Editing a nanobody against a bacterial DUF2513 protein

The starting design is a 117-residue nanobody that sits against a strand and loop of its target, a bacterial DUF2513 domain-containing protein. All the complexes here are computer models, and the binding outcomes drawn from them are predictions, not measurements.

Target: MERDFDLIRAIFKEIEAKPAGVAYTNIRAFEDYDPAAVYAHFDLLIDAGFLKGRVVRVMKGISGIHIDELTWAGYEFLHAAADDSLWRKAKETILKPGVSVTFDLLLEWLKAQLRLPLGLP

Starting binder: QVQLVESGGGLVQSGDSLRLSCTASGRTFSDYYYGWYRQAPGKRRELVADIEDDGEANYADSVKGRFTISRDNTKDTVYLQMNSLKPEDTAVYYCNAVRLFEFEQYWGKGTQVTVSS

Backbone model:
Amino acid sequence: MERDFDLIRAIFKEIEAKPAGVAYTNIRAFEDYDPAAVYAHFDLLIDAGFLKGRVVRVMKGISGIHIDELTWAGYEFLHAAADDSLWRKAKETILKPGVSVTFDLLLEWLKAQLRLPLGLP
Amino acid sequence: QVQLVESGGGLVQSGDSLRLSCTASGRTFSDYYYGWYRQAPGKRRELVADIEDDGEANYADSVKGRFTISRDNTKDTVYLQMNSLKPEDTAVYYCNAVRLFEFEQYWGKGTQVTVSS
């Protein structure tokens, strides 16, 4: 399954917006996406250490989720990716079709873009 | 609430067959996916087969061709036919029920299957 970075960004925004102390279990906010892809992206983000949570598995994939919160790394990504102009720049450069980028490289690129206007090294 | 009761486990020899049963009670049987998991001592619980609400069966590679899962919605029962059993199939076998898009899972107490060489 190919990673959809717009979906990943939307997931982080949705989890950040949830009420404190309430688990996120319903993917209704992502009805424009294939449910299997949404669940797979949640699982990817848990495995990568950006979400605290668990999934319910069946043989063909994932049948449900229980997401508690973003991890520290998840908040760093969301903060870096929150600017729509910067996100559009990322899609036009590092996230171009045919360019293979790791999630860690994307996060480092976003952080570096945030530093440039501030004159930070 | 769904309650699950497994039966049919036992001690058998390599090459033998066993049939496990899992009877569900509580909620509507037909809305759920049912799975058989197994757990050997010191190992993680692994999904070996499941059957979808429409009857589609799926299998782990380690049991394909040897195990068959089926369901009888009139008896609220799921079966696991285990043929050509091997010592590595020795485990506690658990019945599991999930409904698609729901977080909640239900588990039986398990039934021991022991395959001697």
């Amino acid at each position: 399954m190919e990673r959809d970075f717009d979906l990943i960004r939307a997931i982080f925004k949705e989890i950040e917006a949830k009420p404190a102390g309430v688990a996120y279990t319903n993917i209704r906010a992502f009805e424009d996406y294939d449910p299997a892809a949404v669940y797979a992206h949640f699982d990817l983000l848990i495995d990568a250490g950006f979400l605290k949570g668990r999934v319910v598995r069946v043989m063909k994939g994932i049948s449900g989720i229980h997401i508690d919160e973003l991890t520290w790394a998840g908040y760093e990504f969301l903060h870096a990716a929150a600017d729509d102009s910067l996100w559009r720049k990322a899609k036009e450069t590092i996230l171009k079709p045919g360019v293979s980028v790791t999630f860690d490289l994307l996060l480092e690129w976003l952080k570096a873009q945030l530093r440039l206007p501030l004159g930070l090294p | 609430q769904v309650q699950l009761v497994e039966s049919g486990g036992g001690l058998v020899q390599s090459g033998d067959s066993l049939r496990l049963s899992c009877t569900a009670s509580g909620r509507t049987f037909s809305d759920y996916y049912y799975g058989w998991y197994r757990q050997a001592p010191g190992k993680r619980r692994e999904l070996v087969a499941d059957i979808e609400d429409d009857g589609e069966a799926n299998y782990a590679d380690s049991v394909k061709g040897r195990f068959t899962i089926s369901r009888d919605n009139t008896k609220d029962t799921v079966y696991l036919q285990m043929n050509s059993l091997k010592p590595e199939d020795t485990a506690v076998y658990y019945c599991n029920a999930v409904r698609l898009f729901e977080f909640e899972q239900y588990w039986g107490k398990g039934t021991q299957v022991t395959v001697s060489s």

Numbering runs sequentially along each chain, not by an antibody scheme. The binder's Tyr33 and Leu47 rest on target Val58, and its Tyr37 hydrogen-bonds to the target backbone at Arg57. CDR2 meets the target's Met59–Lys60 loop, while CDR3 reaches from Val56 and Ser63 to Tyr39, on a helix. Every edit is to the binder, and each mutant is compared with the working design, the best so far.

1. Q105L changes CDR3's Gln105, which lies against target Val56. Would you classify it as affinity-enhancing, affinity-reducing or neutral? Prediction: affinity-reducing. The mutant has no reliable pose, so its contacts cannot explain the loss. Leucine seems a natural partner for valine, but this spot may need a polar tip.

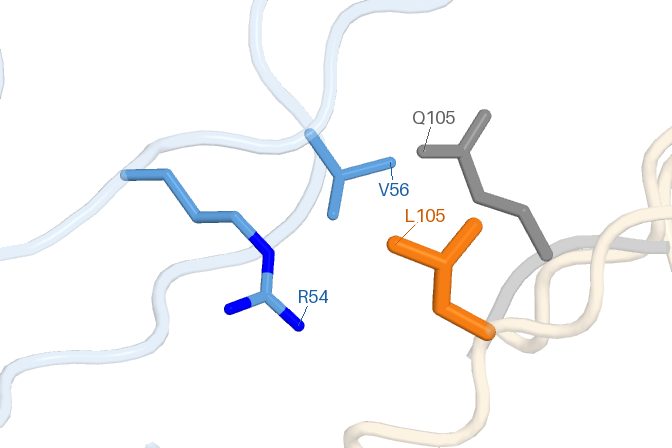
Q105L beside target Arg54 and Val56, with the old side chain gray, the new one orange and target residues blue. The close-ups each come from a single predicted structure, whose polar contacts are dashed; the text goes by what most predictions agree on, which may be fewer bonds.

2. F103P replaces CDR3's Phe103, which presses on target Arg54 and His66. Is it expected to strengthen binding? Prediction: yes, greatly. Pro103 rests on target Thr25 instead. Proline restricts the backbone, so it may hold CDR3 in a shape that suits the target. F103P enters the working design.

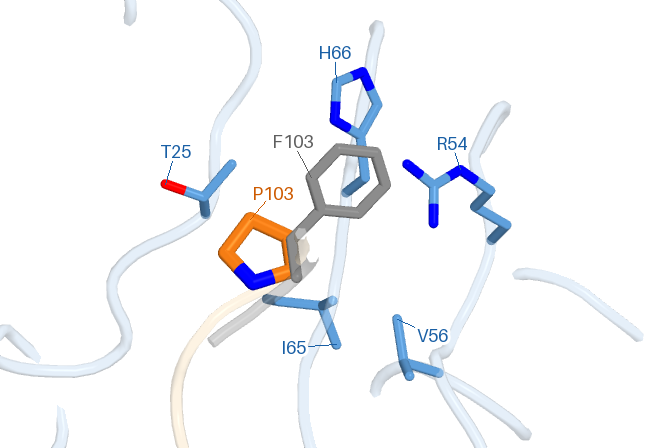
F103P with target Thr25, Arg54, Val56, Ile65 and His66.

3. N58H alters CDR2's Asn58, which sits against target Met59 and Lys60. What verdict would you give it? Prediction: neutral; binding is roughly flat. Histidine keeps both partners, though binder Tyr33 loses touch with target Val58. The ring seems to fit without adding anything, and Asn58 stays.

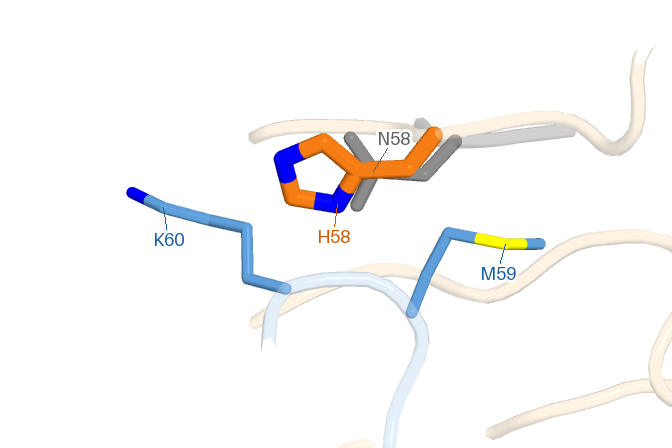
N58H beside target Met59 and Lys60.

4. L100A trims CDR3's Leu100, which leans on target Ser63. Is this a predicted gain in affinity? Prediction: no, it reduces affinity. Alanine only grazes Ser63, suggesting that a methyl group is too short to cover this part of the strand.

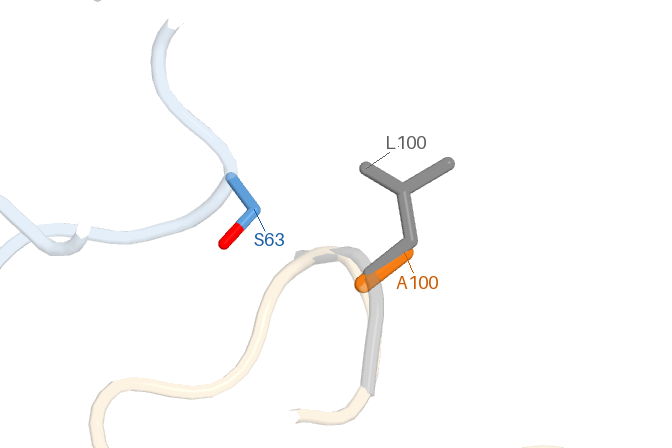
L100A next to target Ser63.

5. F101L edits CDR3's Phe101, which rests on target Tyr39 and shares a backbone hydrogen bond with target Ser63. How would you classify the mutant? Prediction: affinity-reducing. Leucine keeps both interactions, and binder Glu52 even adds packing against target Lys60. The contacts alone don't explain the drop, though a flat ring may match tyrosine better than a branched chain does.

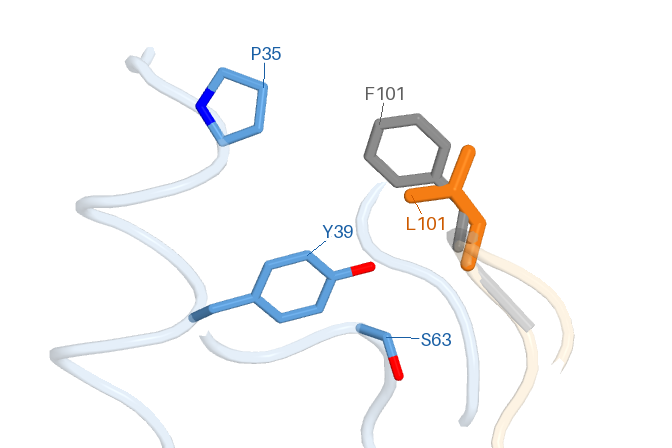
F101L with target Pro35, Tyr39 and Ser63.

6. V98K swaps CDR3's Val98, which meets target Val56, for lysine. Should binding strengthen? Prediction: no, it gets much weaker. The mutant finds no dependable pose. A long, charged side chain is probably hard to bury where two valines met.

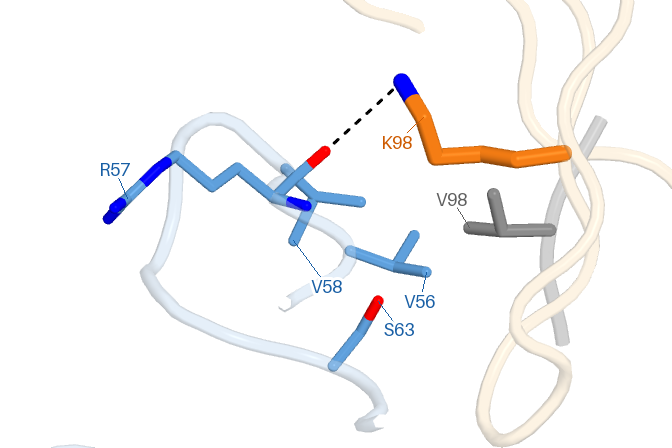
V98K near target Val56, Arg57, Val58 and Ser63.

7. E52Y replaces CDR2's Glu52, which forms a salt bridge with target Lys60. What is your verdict? Prediction: strongly unfavourable; binding goes down. The model cannot place the mutant with confidence. Tyrosine removes a negative charge and adds bulk, and either could disturb the fit beside the lysine.

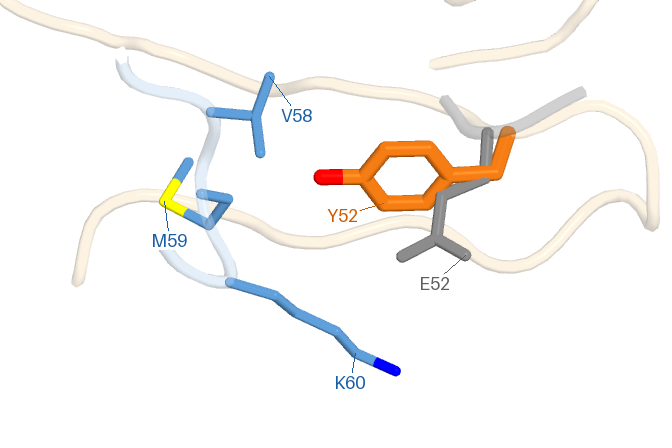
E52Y, laid onto the earlier design's pose, with target Val58, Met59 and Lys60.

8. Y33H, D50E and R99M come together. CDR1's Tyr33 rests on target Val58, CDR2's Asp50 lies against target Met59 and hydrogen-bonds to its backbone, and CDR3's Arg99 just brushes target Ser63. Is this a predicted gain in affinity? Prediction: no, affinity falls sharply. No trustworthy pose emerges. Glutamate may be too long for the backbone bond, or histidine too polar for Val58, but the edits cannot be separated.

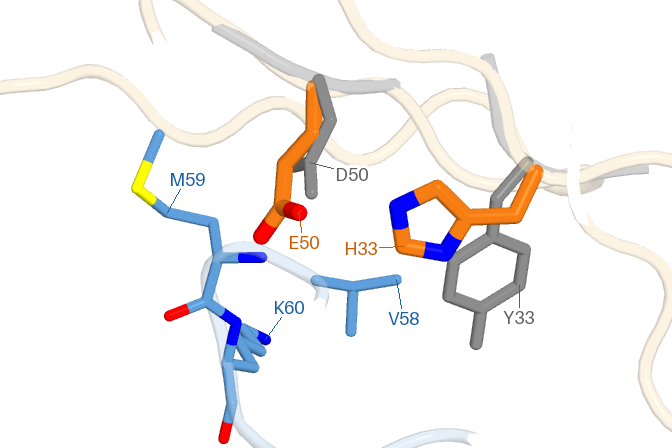
D50E and Y33H, laid onto the earlier design's pose, near target Val58, Met59 and Lys60.

9. Y33L, D50Y and N58R change the residues that meet target Val58, the Met59 backbone and the Met59–Lys60 pair, respectively. Which class does this mutant fall into? Prediction: strongly affinity-reducing. Its pose is uncertain. Tyrosine lacks aspartate's compact hydrogen-bonding group, and arginine brings positive charge near Lys60. Either could hurt, as could losing the Tyr33 ring.

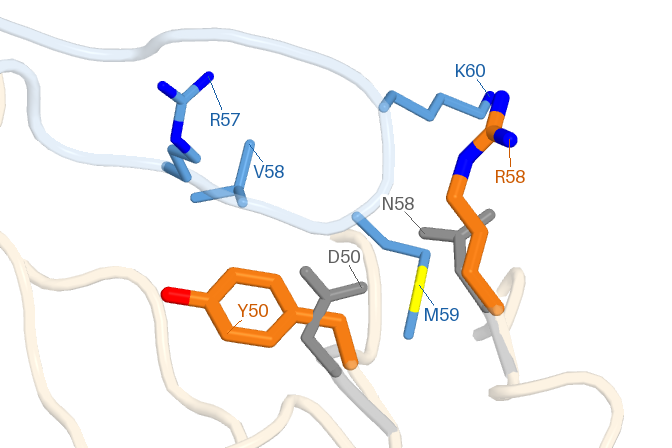
D50Y and N58R, laid onto the earlier design's pose, near target Arg57, Val58, Met59 and Lys60.

10. L100Q, P103F and Q105E alter the CDR3 residues touching target Ser63, Thr25 and Val56, respectively. Are they expected to strengthen binding? Prediction: no, it gets weaker. Gln100 hardly reaches Ser63, Glu105 stays on Val56, and Phe103 spreads over target Arg54, Val56, Ile65 and His66. Phenylalanine has already fared worse than proline here, so the reversal may explain the loss, leaving the other edits' effects unknown.

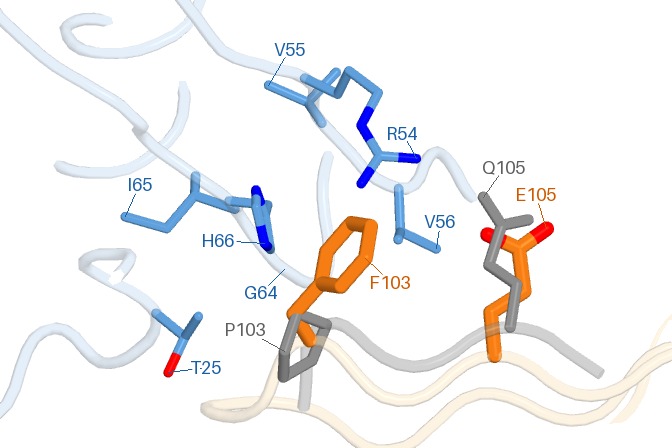
P103F and Q105E with target Thr25, Arg54, Val55, Val56, Gly64, Ile65 and His66.

11. F101V puts valine in place of Phe101, the partner of target Tyr39 and Ser63. What verdict does it get? Prediction: unfavourable; binding goes down. Val101 holds no consistent contact with the target. Binder Pro103 now touches target Val56, but binder Gln105 leaves it, and Tyr37 loses its bond to target Arg57. Valine seems too short to reach Tyr39, which may let the binder shift.

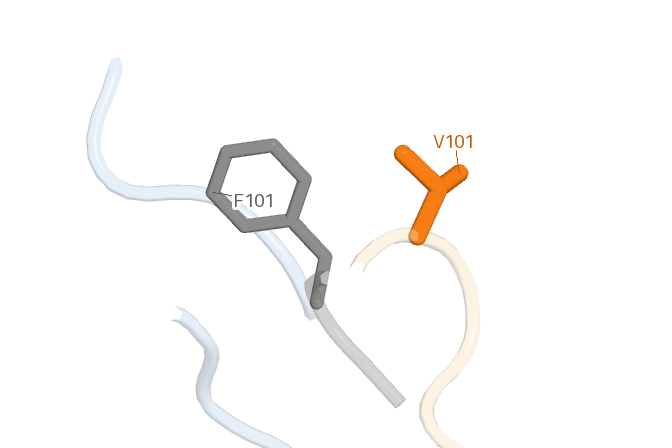
F101V, with the old binder laid onto the new pose and no target residue close enough to draw.

12. E52G removes the Glu52 side chain, which pairs with target Lys60. Would you predict a gain in affinity? Prediction: no, a large loss. There is no settled pose. Since both tyrosine and glycine fare badly, added bulk cannot be the whole story, and the missing negative charge is a plausible common cause.

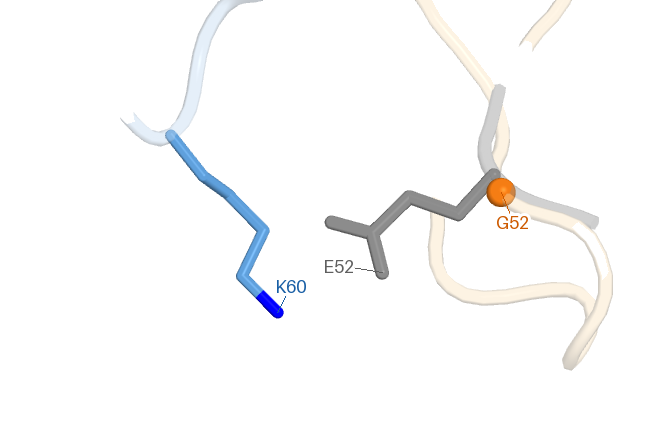
E52G beside target Lys60.

13. P103H replaces Pro103, which sits on target Thr25. Enhancing, reducing or neutral? Prediction: affinity-reducing. Histidine keeps Thr25 and also packs against and hydrogen-bonds to target His66. Like phenylalanine, it touches more of the target than proline yet does less well, which points to backbone shape as proline's likely advantage.

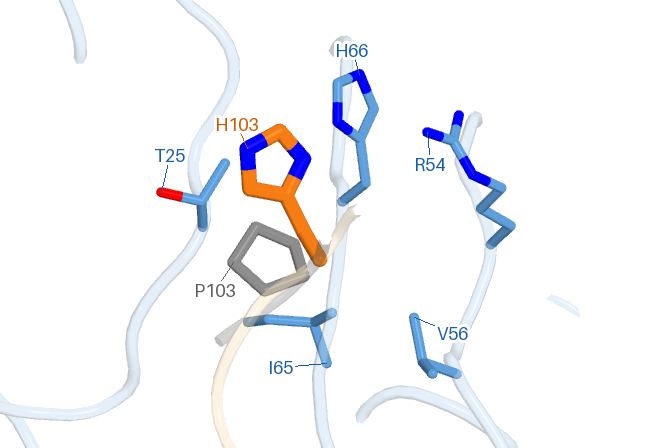
P103H with target Thr25, Arg54, Val56, Ile65 and His66.

14. F101H exchanges Phe101, set against target Tyr39 and backbone-bonded to Ser63, for histidine. Should this strengthen binding? Prediction: yes, it does. His101 keeps both interactions and adds a hydrogen bond to Tyr39. It probably wins by offering a polar group along with the flat ring that leucine and valine lack. Binder Glu52 loses its salt bridge to target Lys60, so that pairing is evidently dispensable in this mutant. F101H joins the working design.

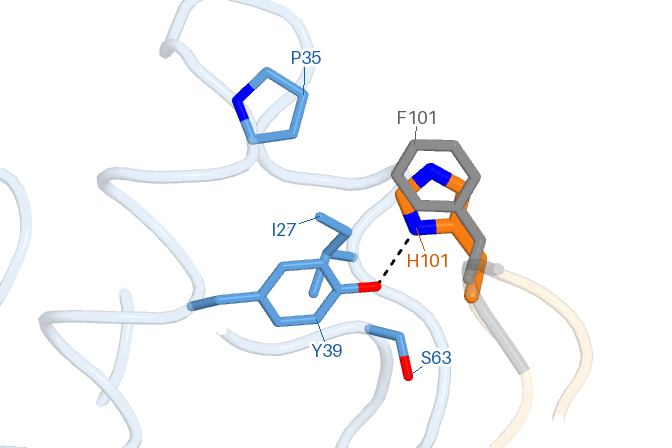
F101H with target Ile27, Pro35, Tyr39 and Ser63.

15. Y59I, R99K and L100Y are made at once. The binder's Tyr59, in CDR2, only skims target Met59, its Arg99 skims target Ser63, and its Leu100 rests on that serine. What is the verdict? Prediction: favourable; binding goes up. Ile59 and Lys99 remain marginal, while Tyr100 covers target Tyr39 as well as Ser63, and binder His101 picks up target Ile27. The larger ring is a plausible source of the gain, though no mutant tests it alone. All three edits carry forward.

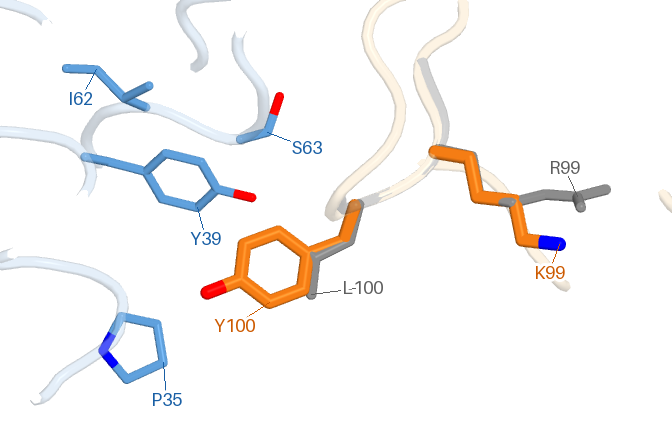
L100Y and R99K near target Pro35, Tyr39, Ile62 and Ser63.

16. D50Y, I59V and K99L change Asp50, bonded to the target's Met59 backbone, along with binder Ile59 and Lys99, which scarcely touch target Met59 and Ser63. Is this a predicted gain in affinity? Prediction: no, affinity drops steeply. The mutant has no convincing pose. D50Y is the main suspect because it removes a direct hydrogen bond, but it always comes with other edits.

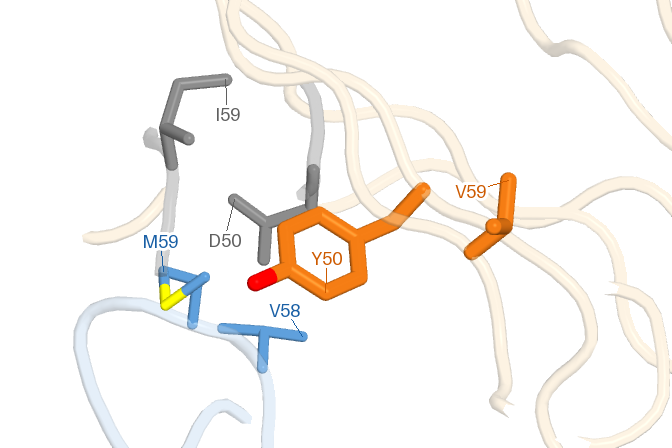
D50Y and I59V near target Val58 and Met59.

The best design overall is mutant 15, carrying Y59I, R99K, L100Y, F101H and F103P. It is predicted to bind far better than the start, with a confidently modelled interface.

Final binder: QVQLVESGGGLVQSGDSLRLSCTASGRTFSDYYYGWYRQAPGKRRELVADIEDDGEANIADSVKGRFTISRDNTKDTVYLQMNSLKPEDTAVYYCNAVKYHEPEQYWGKGTQVTVSS

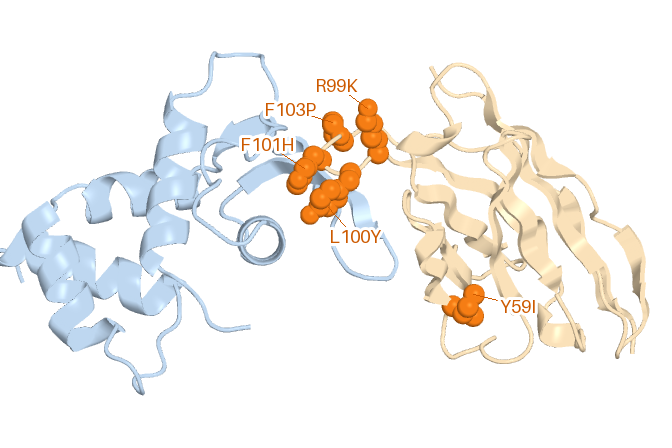
The final complex, with the target pale blue, the binder pale orange and side chains that differ from the start as orange spheres.

So what does this target want? Along its strand, the predictions favour nonpolar cover: binder Val98 on Val56, and Tyr33 and Leu47 on Val58, with polar Gln105 alongside Val56. At the target's Met59–Lys60 loop, they favour short, polar or acidic partners: Asp50 for the backbone bond, Asn58 or a histidine against the loop, and Glu56 for a salt bridge to Lys60. Glu52 is best kept too, although its own bridge is absent from the final model.

Around target Tyr39 and Ser63, they favour rings: a hydrogen-bonding histidine at binder position 101 and, less certainly, tyrosine at 100. At 103 they favour proline, which in the final model rests on target Thr25 and makes a backbone hydrogen bond to target Arg54.

The predictions argue against lysine at 98, leucine at 105, alanine at 100, aliphatic side chains at 101 and giving up the proline. They also disfavour removing the acid at 52 and, with less direct evidence, replacing Asp50.